Side-chain replacements in a minibinder against a sigma-70 factor

The surface covered by the binder was a largely hydrophobic stretch of helices and an adjoining loop, bordered by charged and polar side chains. It belonged to an RNA polymerase sigma-70 factor from Chitinophagaceae, a type of protein that directs bacterial polymerase to promoters.

Target sequence: MRNADQLTNEKSKRLKQQKIPEFEKVFHLFNPALCFFARRLVNDGAIAQDIVTDVFVKLWQKQSDFQTVYSVKAFLYISTRNACLNHNQQVQYQARIRENIRQQSSEVETHEMNEAIHAEVLRQVNKIVNDLPEKCKEVMLLSYTKGLDCHEIARKMSLSVHTVRNQKNRGVHLIKNRFHFSEELVPIL

Starting sequence of the 66-residue binder: SSDDDDLSEGSPEARRQRAIRRYIDQAVDGFREYKRLKRAGASQEAIDAAMQKQKAGIDGLLDQLF

Predicted starting complex, target first:
Amino acid sequence: MRNADQLTNEKSKRLKQQKIPEFEKVFHLFNPALCFFARRLVNDGAIAQDIVTDVFVKLWQKQSDFQTVYSVKAFLYISTRNACLNHNQQVQYQARIRENIRQQSSEVETHEMNEAIHAEVLRQVNKIVNDLPEKCKEVMLLSYTKGLDCHEIARKMSLSVHTVRNQKNRGVHLIKNRFHFSEELVPIL
Amino acid sequence: SSDDDDLSEGSPEARRQRAIRRYIDQAVDGFREYKRLKRAGASQEAIDAAMQKQKAGIDGLLDQLF
Repeated sequence: MRNADQLTNEKSKRLKQQKIPEFEKVFHLFNPALCFFARRLVNDGAIAQDIVTDVFVKLWQKQSDFQTVYSVKAFLYISTRNACLNHNQQVQYQARIRENIRQQSSEVETHEMNEAIHAEVLRQVNKIVNDLPEKCKEVMLLSYTKGLDCHEIARKMSLSVHTVRNQKNRGVHLIKNRFHFSEELVPIL
Repeated sequence: SSDDDDLSEGSPEARRQRAIRRYIDQAVDGFREYKRLKRAGASQEAIDAAMQKQKAGIDGLLDQLF
């Protein structure tokens, strides 16, 4: 009886250790992209956050079923898409059926694919930018997160515009070289 | 006619946002065509063209982000 309780505790500790490192990393890698994706589908940031949170709860409950980052990515995007569609069907049934349902159904499918690819591009950009050399990283972050042009960045960083442009060109080059172009970019769409 | 998006200005940002949408559409078209051609057993040349279209769309999008 004591041995069975110890074995159960050891299994629980191992599951927690295995889940915690991998789950936390997956959450950080995907949560911003999934929120962007969901926000673009439901047009409501709070609802998007609730949907994505629920998807990660489901991932936590199922994490032993996944063998690769690819399969986790597929689960996250499919589950998020399905939850957004369910939400929109409830809203559409009440409010939007009276307006122009036929046009929107065709545009919804195209919209989903476009937004998933856009979210995945931003996710990879963020991952790569955070690994860039520090000066290059800061220039790239100011450019794409704050929308600053080279003159504004130069003033903020106390650099010449020429130096900022060179760092930006270097950063774009490094991102393009490290970007993962594959048939698995958005595997479910 | 023009897209009636609510970016009501012909500003540089409005042009940038339209370019982003076009590059995403190009990447999506390339990806869909790639999958279709692979399923159909098409020539490698046709498959490579679809892959290049996807890549060109993603590269164009990256150029717009910065």

All structures and outcomes described here were computed from models of the interface, and none was measured. Each mutant was made from, and compared with, the best design so far, called the template. At the start, the binder's second helix lay against target residues N114, I117, H118 and E183, while its third helix and terminal F66 reached a patch that included V121, Y144, I175 and F179.

When the I20L mutant was set against the template, its predicted binding was inferior. I20, in the binder's second helix, had only grazed target H118, and the mutant could not be placed with confidence. Leucine differs from isoleucine only in its branching, and so marginal a contact did not explain the decline.

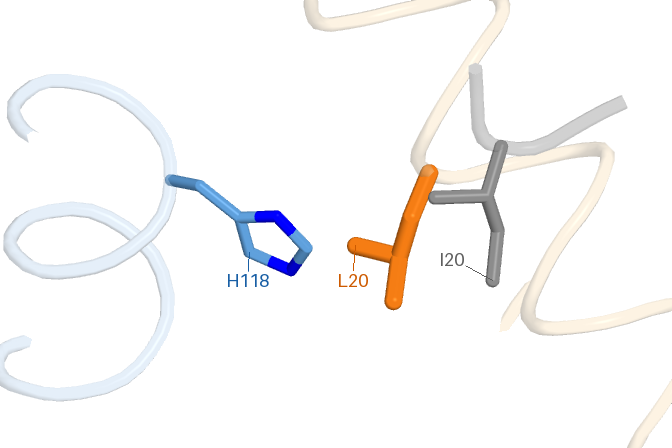
I20L beside target H118, with the old side chain in gray, the new one in orange and the target in blue. Throughout, dashed lines are the polar contacts of just the one model drawn; a bond that most other predictions lack is treated as absent in the text.

The model indicated that D63I with F66Q greatly weakened the interface. Binder D63 had formed a salt bridge with target K176. F66 had packed against target V125, M140, Y144, V172 and I175, while its backbone hydrogen-bonded to S143 and K168. No reliable pose emerged. Isoleucine cannot pair with lysine, and glutamine is a poor substitute for a ring among hydrophobic residues, so either replacement could have been responsible.

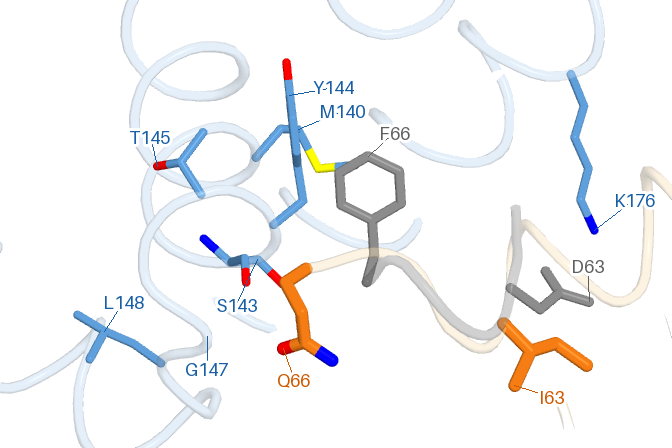
D63I and F66Q laid onto the earlier pose, near target M140, S143, Y144 and K176.

According to the structural model, F31L decreased binding. The ring of F31, in the second helix, had rested against target E183, and with leucine the binder's position became uncertain. Since both residues are hydrophobic, the size or flat shape of the ring probably mattered.

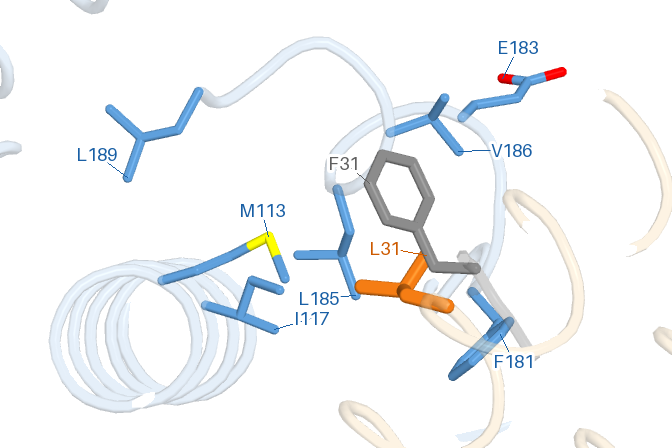
F31L with target residues including I117, F181, E183 and L185.

The mutant carrying D59I and F66E was predicted to bind more weakly than the template. Binder D59 had lain against target K176, and the model found no dependable arrangement for the mutant. Glutamate at 66 would bring a charge into the hydrophobic patch that the phenylalanine had occupied, a plausible penalty, although its effect could not be separated from that of D59I.

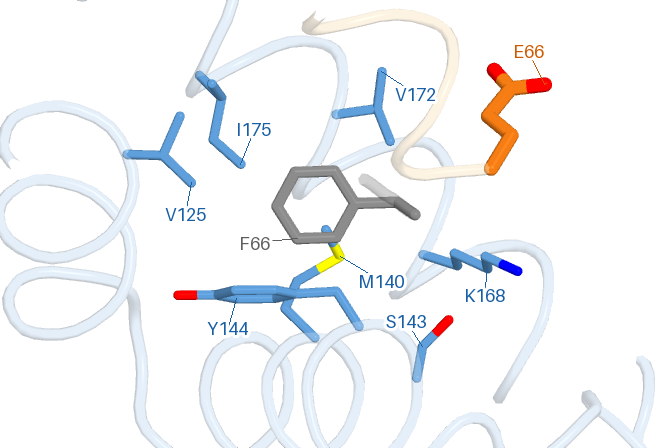
F66E with target V125, M140, Y144, V172 and I175.

Together, D63S and L65W rendered the modelled binder less sticky toward the target, and left its pose unresolved. Serine lacks the charge that had paired D63 with target K176. Tryptophan is much bulkier than L65, which had fitted against target L122 and Y144 at the end of the third helix. A lost ion pair, crowding, or both may have contributed.

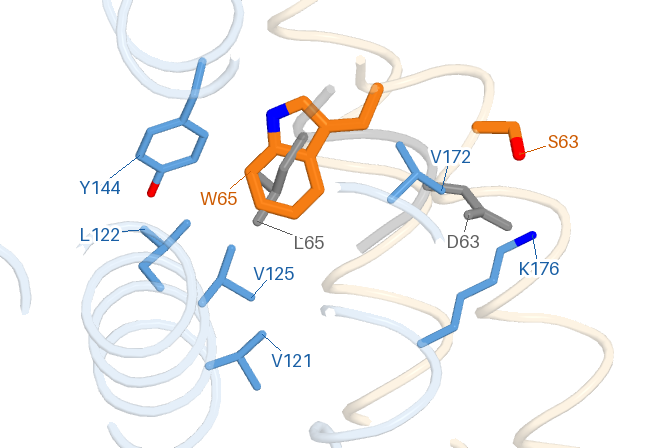
D63S and L65W with target L122, Y144 and K176.

Compared with the template, L62H had far inferior predicted binding. L62, in the third helix, had packed against target I175, K176 and F179, whereas the histidine mutant had no trustworthy placement. A polar ring presumably suited these surfaces poorly, since even lysine offers a hydrocarbon stem for packing.

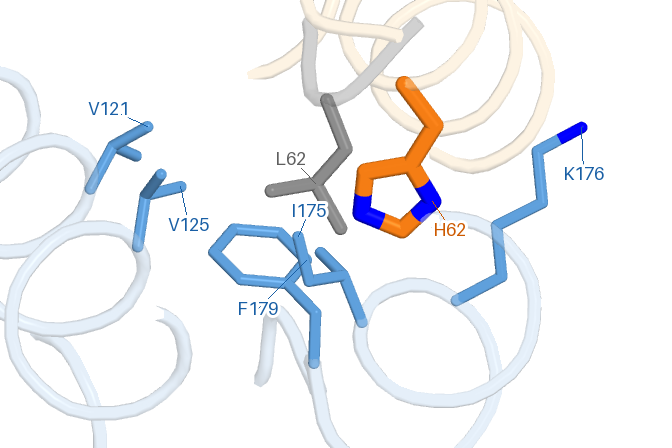
L62H with target I175, K176 and F179.

In the model, K38H weakened the interface. Neither lysine nor histidine at this second-helix position made steady contact with the target. The binder nevertheless shifted, bringing its R16 against target Y144 and letting its K55 hydrogen-bond to the backbone of target K176. These gains did not account for the poorer result.

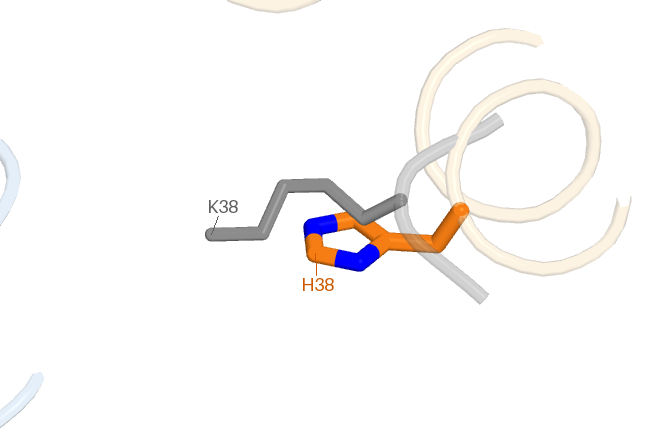
K38H, with the old binder laid onto the new pose and no target residue close enough to be drawn.

The pair Q54M and K55D increased predicted binding. In the third helix, Q54 had only brushed target S182 and L185, while K55 had packed against F181. Afterward M54 lay against F181, and D55 lightly touched target K176. The whole binder moved: its R21 gained contact with target H118, and its I24 with V121 and L122. It gave up the contacts of F31 with target E183 and of L61 with V121, along with the salt bridge from D63 to K176.

Methionine's flexible, nonpolar side chain probably suited the F181 ring, but the benefit could not be assigned to one replacement or separated from the shift. This mutant became the template.

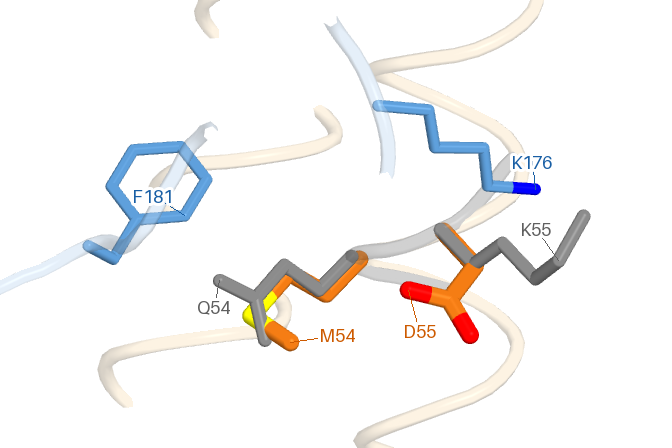
Q54M and K55D near target K176 and F181, with the old binder laid onto the new pose.

L62N was expected to bind more weakly than the new template. Here L62 had packed against target V125, V172, I175 and K176, and asparagine kept only V172. A hydrogen bond appeared between binder R32 and target N114 but evidently did not compensate. As with histidine, the result suggested that position 62 needed a nonpolar side chain.

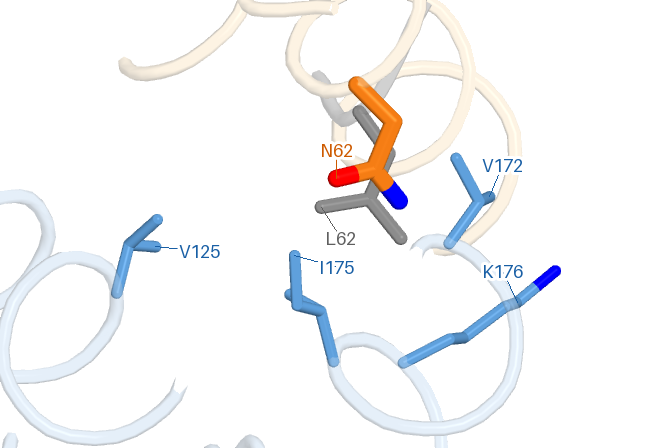
L62N with target V125, V172, I175 and K176.

Combining K38W with L62Q made the binder far less sticky in the prediction, with no convincing pose. K38 had no steady partner on the target, whereas L62 sat against V125, V172, I175 and K176. The polar glutamine was a likely cause, given the other replacements at 62, but K38H had shown that a change at 38 could also be costly.

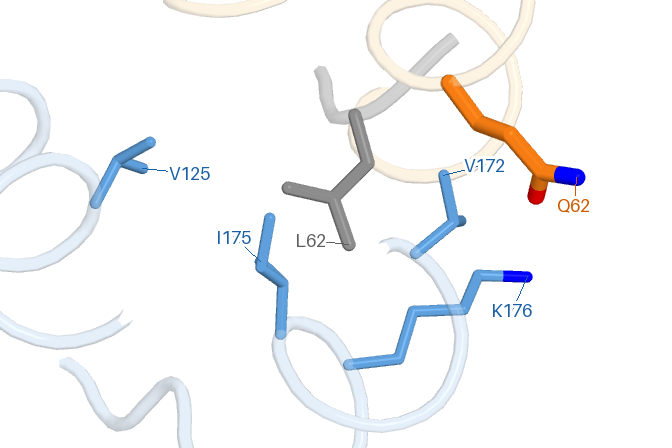
L62Q with target V125, V172, I175 and K176.

When R21N with D55A was set against the template, predicted binding was about the same, and the template was retained. R21, in the second helix, had packed against target H118 and R40, placing two positive charges close together. Asparagine kept only H118. Alanine at 55 lost the faint contact with target K176, and elsewhere binder D59 lost K176 and F66 lost V172. Relief of charge repulsion may have been offset by reduced packing.

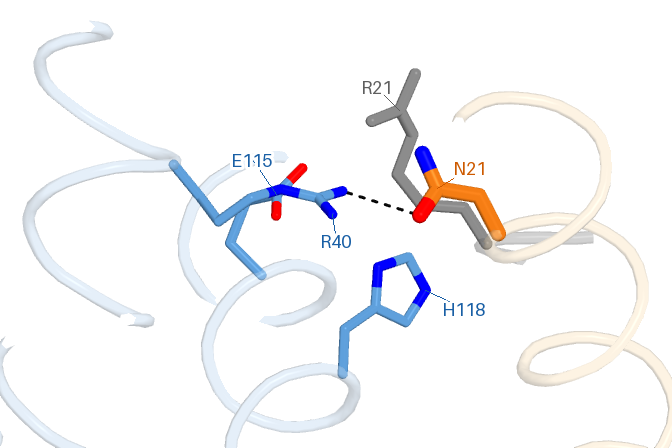
R21N with target R40, E115 and H118.

The model indicated that A27K with F31D severely weakened the interface. In the template, both second-helix residues packed against target F181, and the mutant could not be docked reliably. Two charged groups would offer that ring a poor substitute for a nonpolar surface, and the long lysine might not fit where alanine had. Their separate effects were unknown.

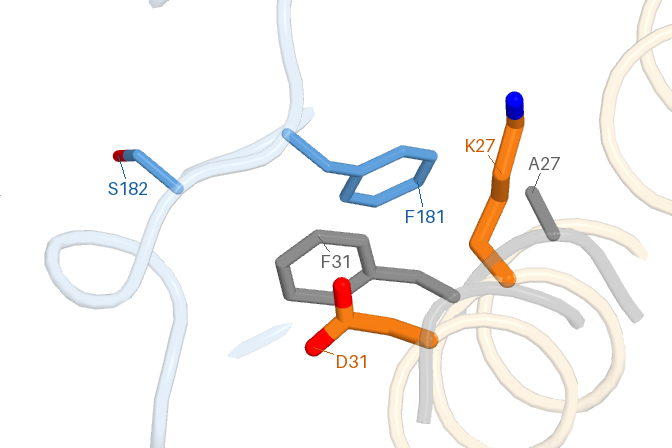
A27K and F31D laid onto the earlier pose, near target F181 and S182.

According to the model, R21L increased binding. Leucine kept the packing against target H118 and removed the positive charge beside target R40. Asparagine had also removed that charge without a net gain, so leucine's hydrophobic surface may have been the better partner for H118, although the accompanying D55A clouded that comparison. R21L was carried forward into the template.

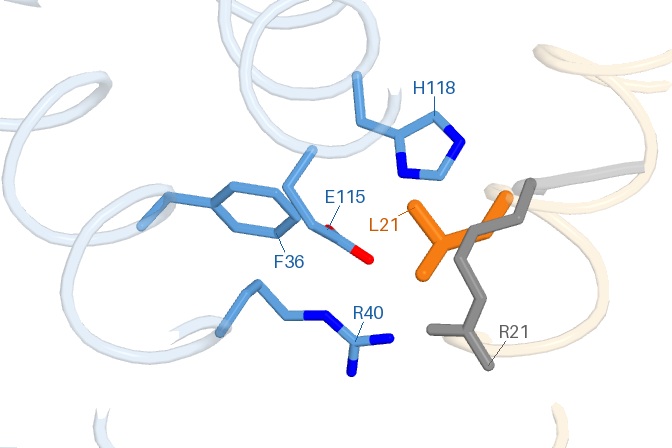
R21L with target F36, R40, E115 and H118.

The L65Y mutant was predicted to bind less strongly than the template. Tyrosine preserved the leucine's contacts with target L122 and Y144, added V125 and N126, and hydrogen-bonded to N126. Binder D55 also came to rest against target K176. The longer list of contacts did not explain the outcome, though accommodating a larger ring or stripping water from its hydroxyl may have carried a cost.

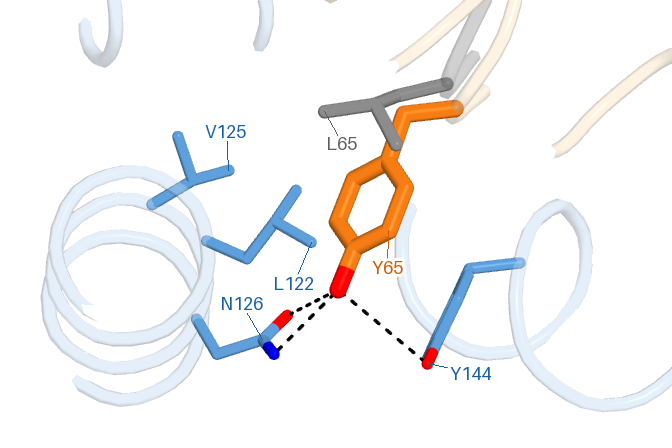
L65Y with target L122, V125, N126 and Y144.

L61Q together with L65V left the modelled binder far less sticky, and its placement was doubtful. In the third helix, L61 had lightly touched target V121, L122 and V125, while L65 had packed against L122 and Y144. Glutamine would put a polar group beside hydrophobic residues. Valine has less reach than leucine and is less favorable in a helix.

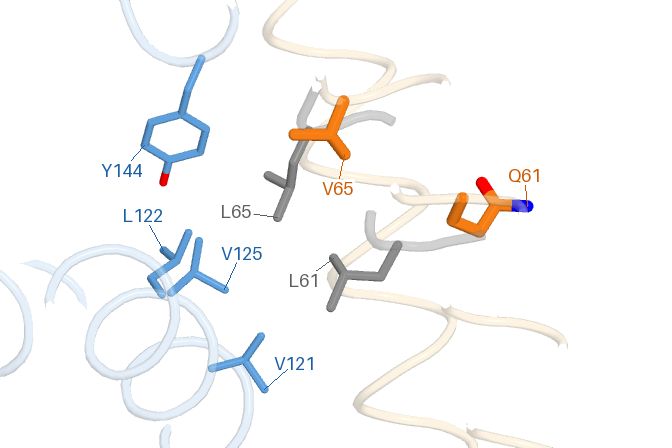
L61Q and L65V with target V121, L122, V125 and Y144.

Against the same template, L61K with L65V also showed far inferior predicted binding and no settled pose. Lysine would bring a charge toward target V121, L122 and V125, again alongside a shortened side chain at 65. Because both mutants contained L65V, they could not establish whether position 61 itself required a hydrophobic residue.

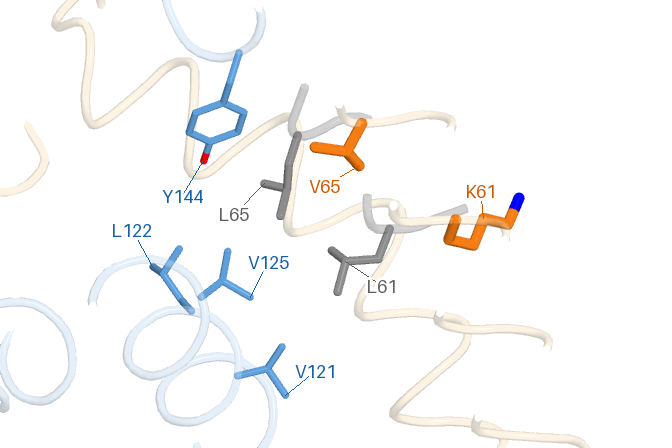
L61K and L65V with target V121, L122, V125 and Y144.

In the model, L21R with K38Q weakened the interface. The restored arginine packed against target H118, as leucine had, and formed a salt bridge with E115, but again lay near the like charge of R40. Glutamine at 38 just reached target D5, where lysine had made no steady contact. The result agreed with the earlier preference for leucine at 21, although K38Q may have contributed.

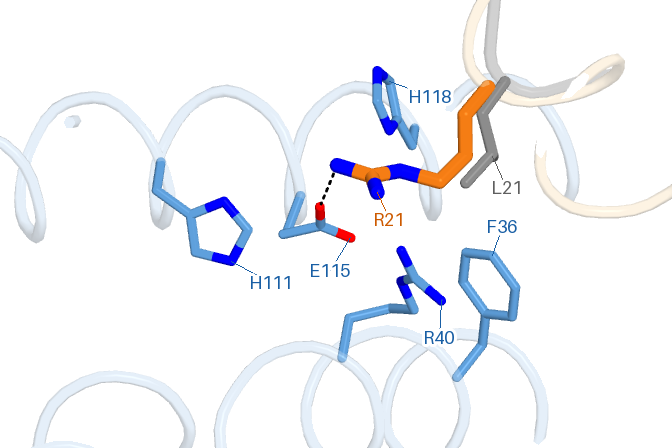
L21R with target R40, E115 and H118.

The pair V28F and I58F increased computed binding. In the second helix, V28 had packed against target I117 and F181, and F28 extended this to L185 and V186. In the third, I58 had packed against target F179 and F181, and F58 added V125, I175 and K176. Binder L62 lost its contact with target V172. The larger rings appeared to fill hydrophobic space on either side of F181, though neither was tested alone. Both were kept.

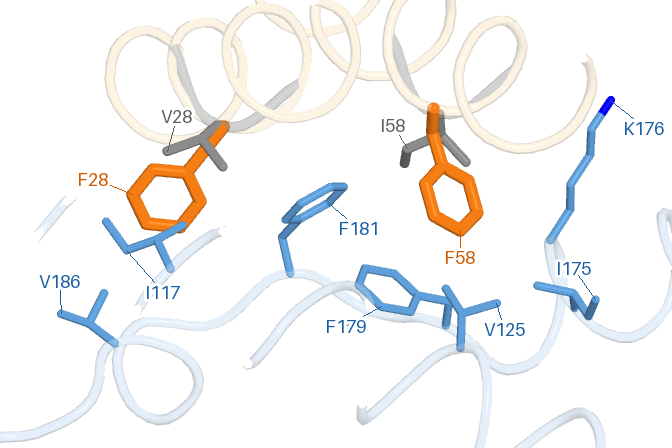
V28F and I58F with target I117, V125, I175, F179, F181 and V186.

This mutant was the best design overall. It carried R21L, V28F, Q54M, K55D and I58F, had a confidently modelled interface, and was predicted to bind far better than the starting design.

Final sequence: SSDDDDLSEGSPEARRQRAILRYIDQAFDGFREYKRLKRAGASQEAIDAAMQKMDAGFDGLLDQLF

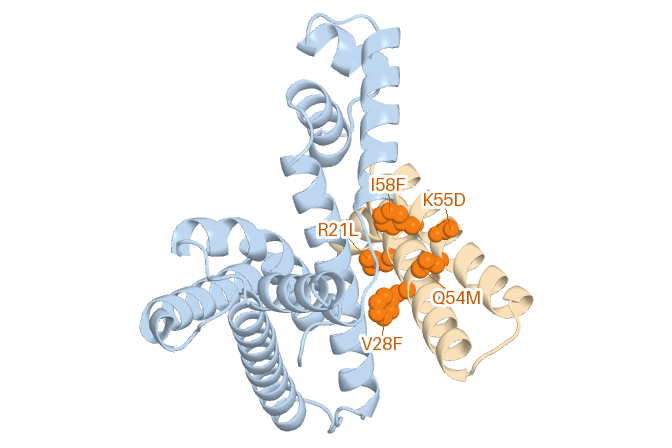
The final complex, with the target in pale blue, the binder in pale orange and the side chains that differ from the start as orange spheres.

Overall, the predictions favored a continuous nonpolar face on the binder. Around target F181, this meant a small alanine at 27, phenylalanines at 28, 31 and 58, and methionine at 54. Along the neighboring surface, it meant I24 against target H118, V121 and L122, L62 against I175 and K176, L65 against L122 and Y144, and F66 against V125, V129, M140, Y144 and I175. Leucine was preferred at 21, beside target H118. Polar contacts completed the interface: binder D25 hydrogen-bonded to target H118, D59 formed a salt bridge with K176, and the F66 backbone bonded to S143 and K168.

The predictions argued against polar residues at 62, a positive charge at 21 near target R40, and exchanging L65 for tyrosine. With less certainty, because the replacements came in pairs, they disfavored polar or charged residues at 27, 31, 61 and 66, and valine or tryptophan at 65. They also favored keeping I20 and K38, despite little direct contact with the target. Added bulk was favored where it extended hydrophobic packing around F181, whereas an extra hydrogen bond or salt bridge did not ensure better predicted binding.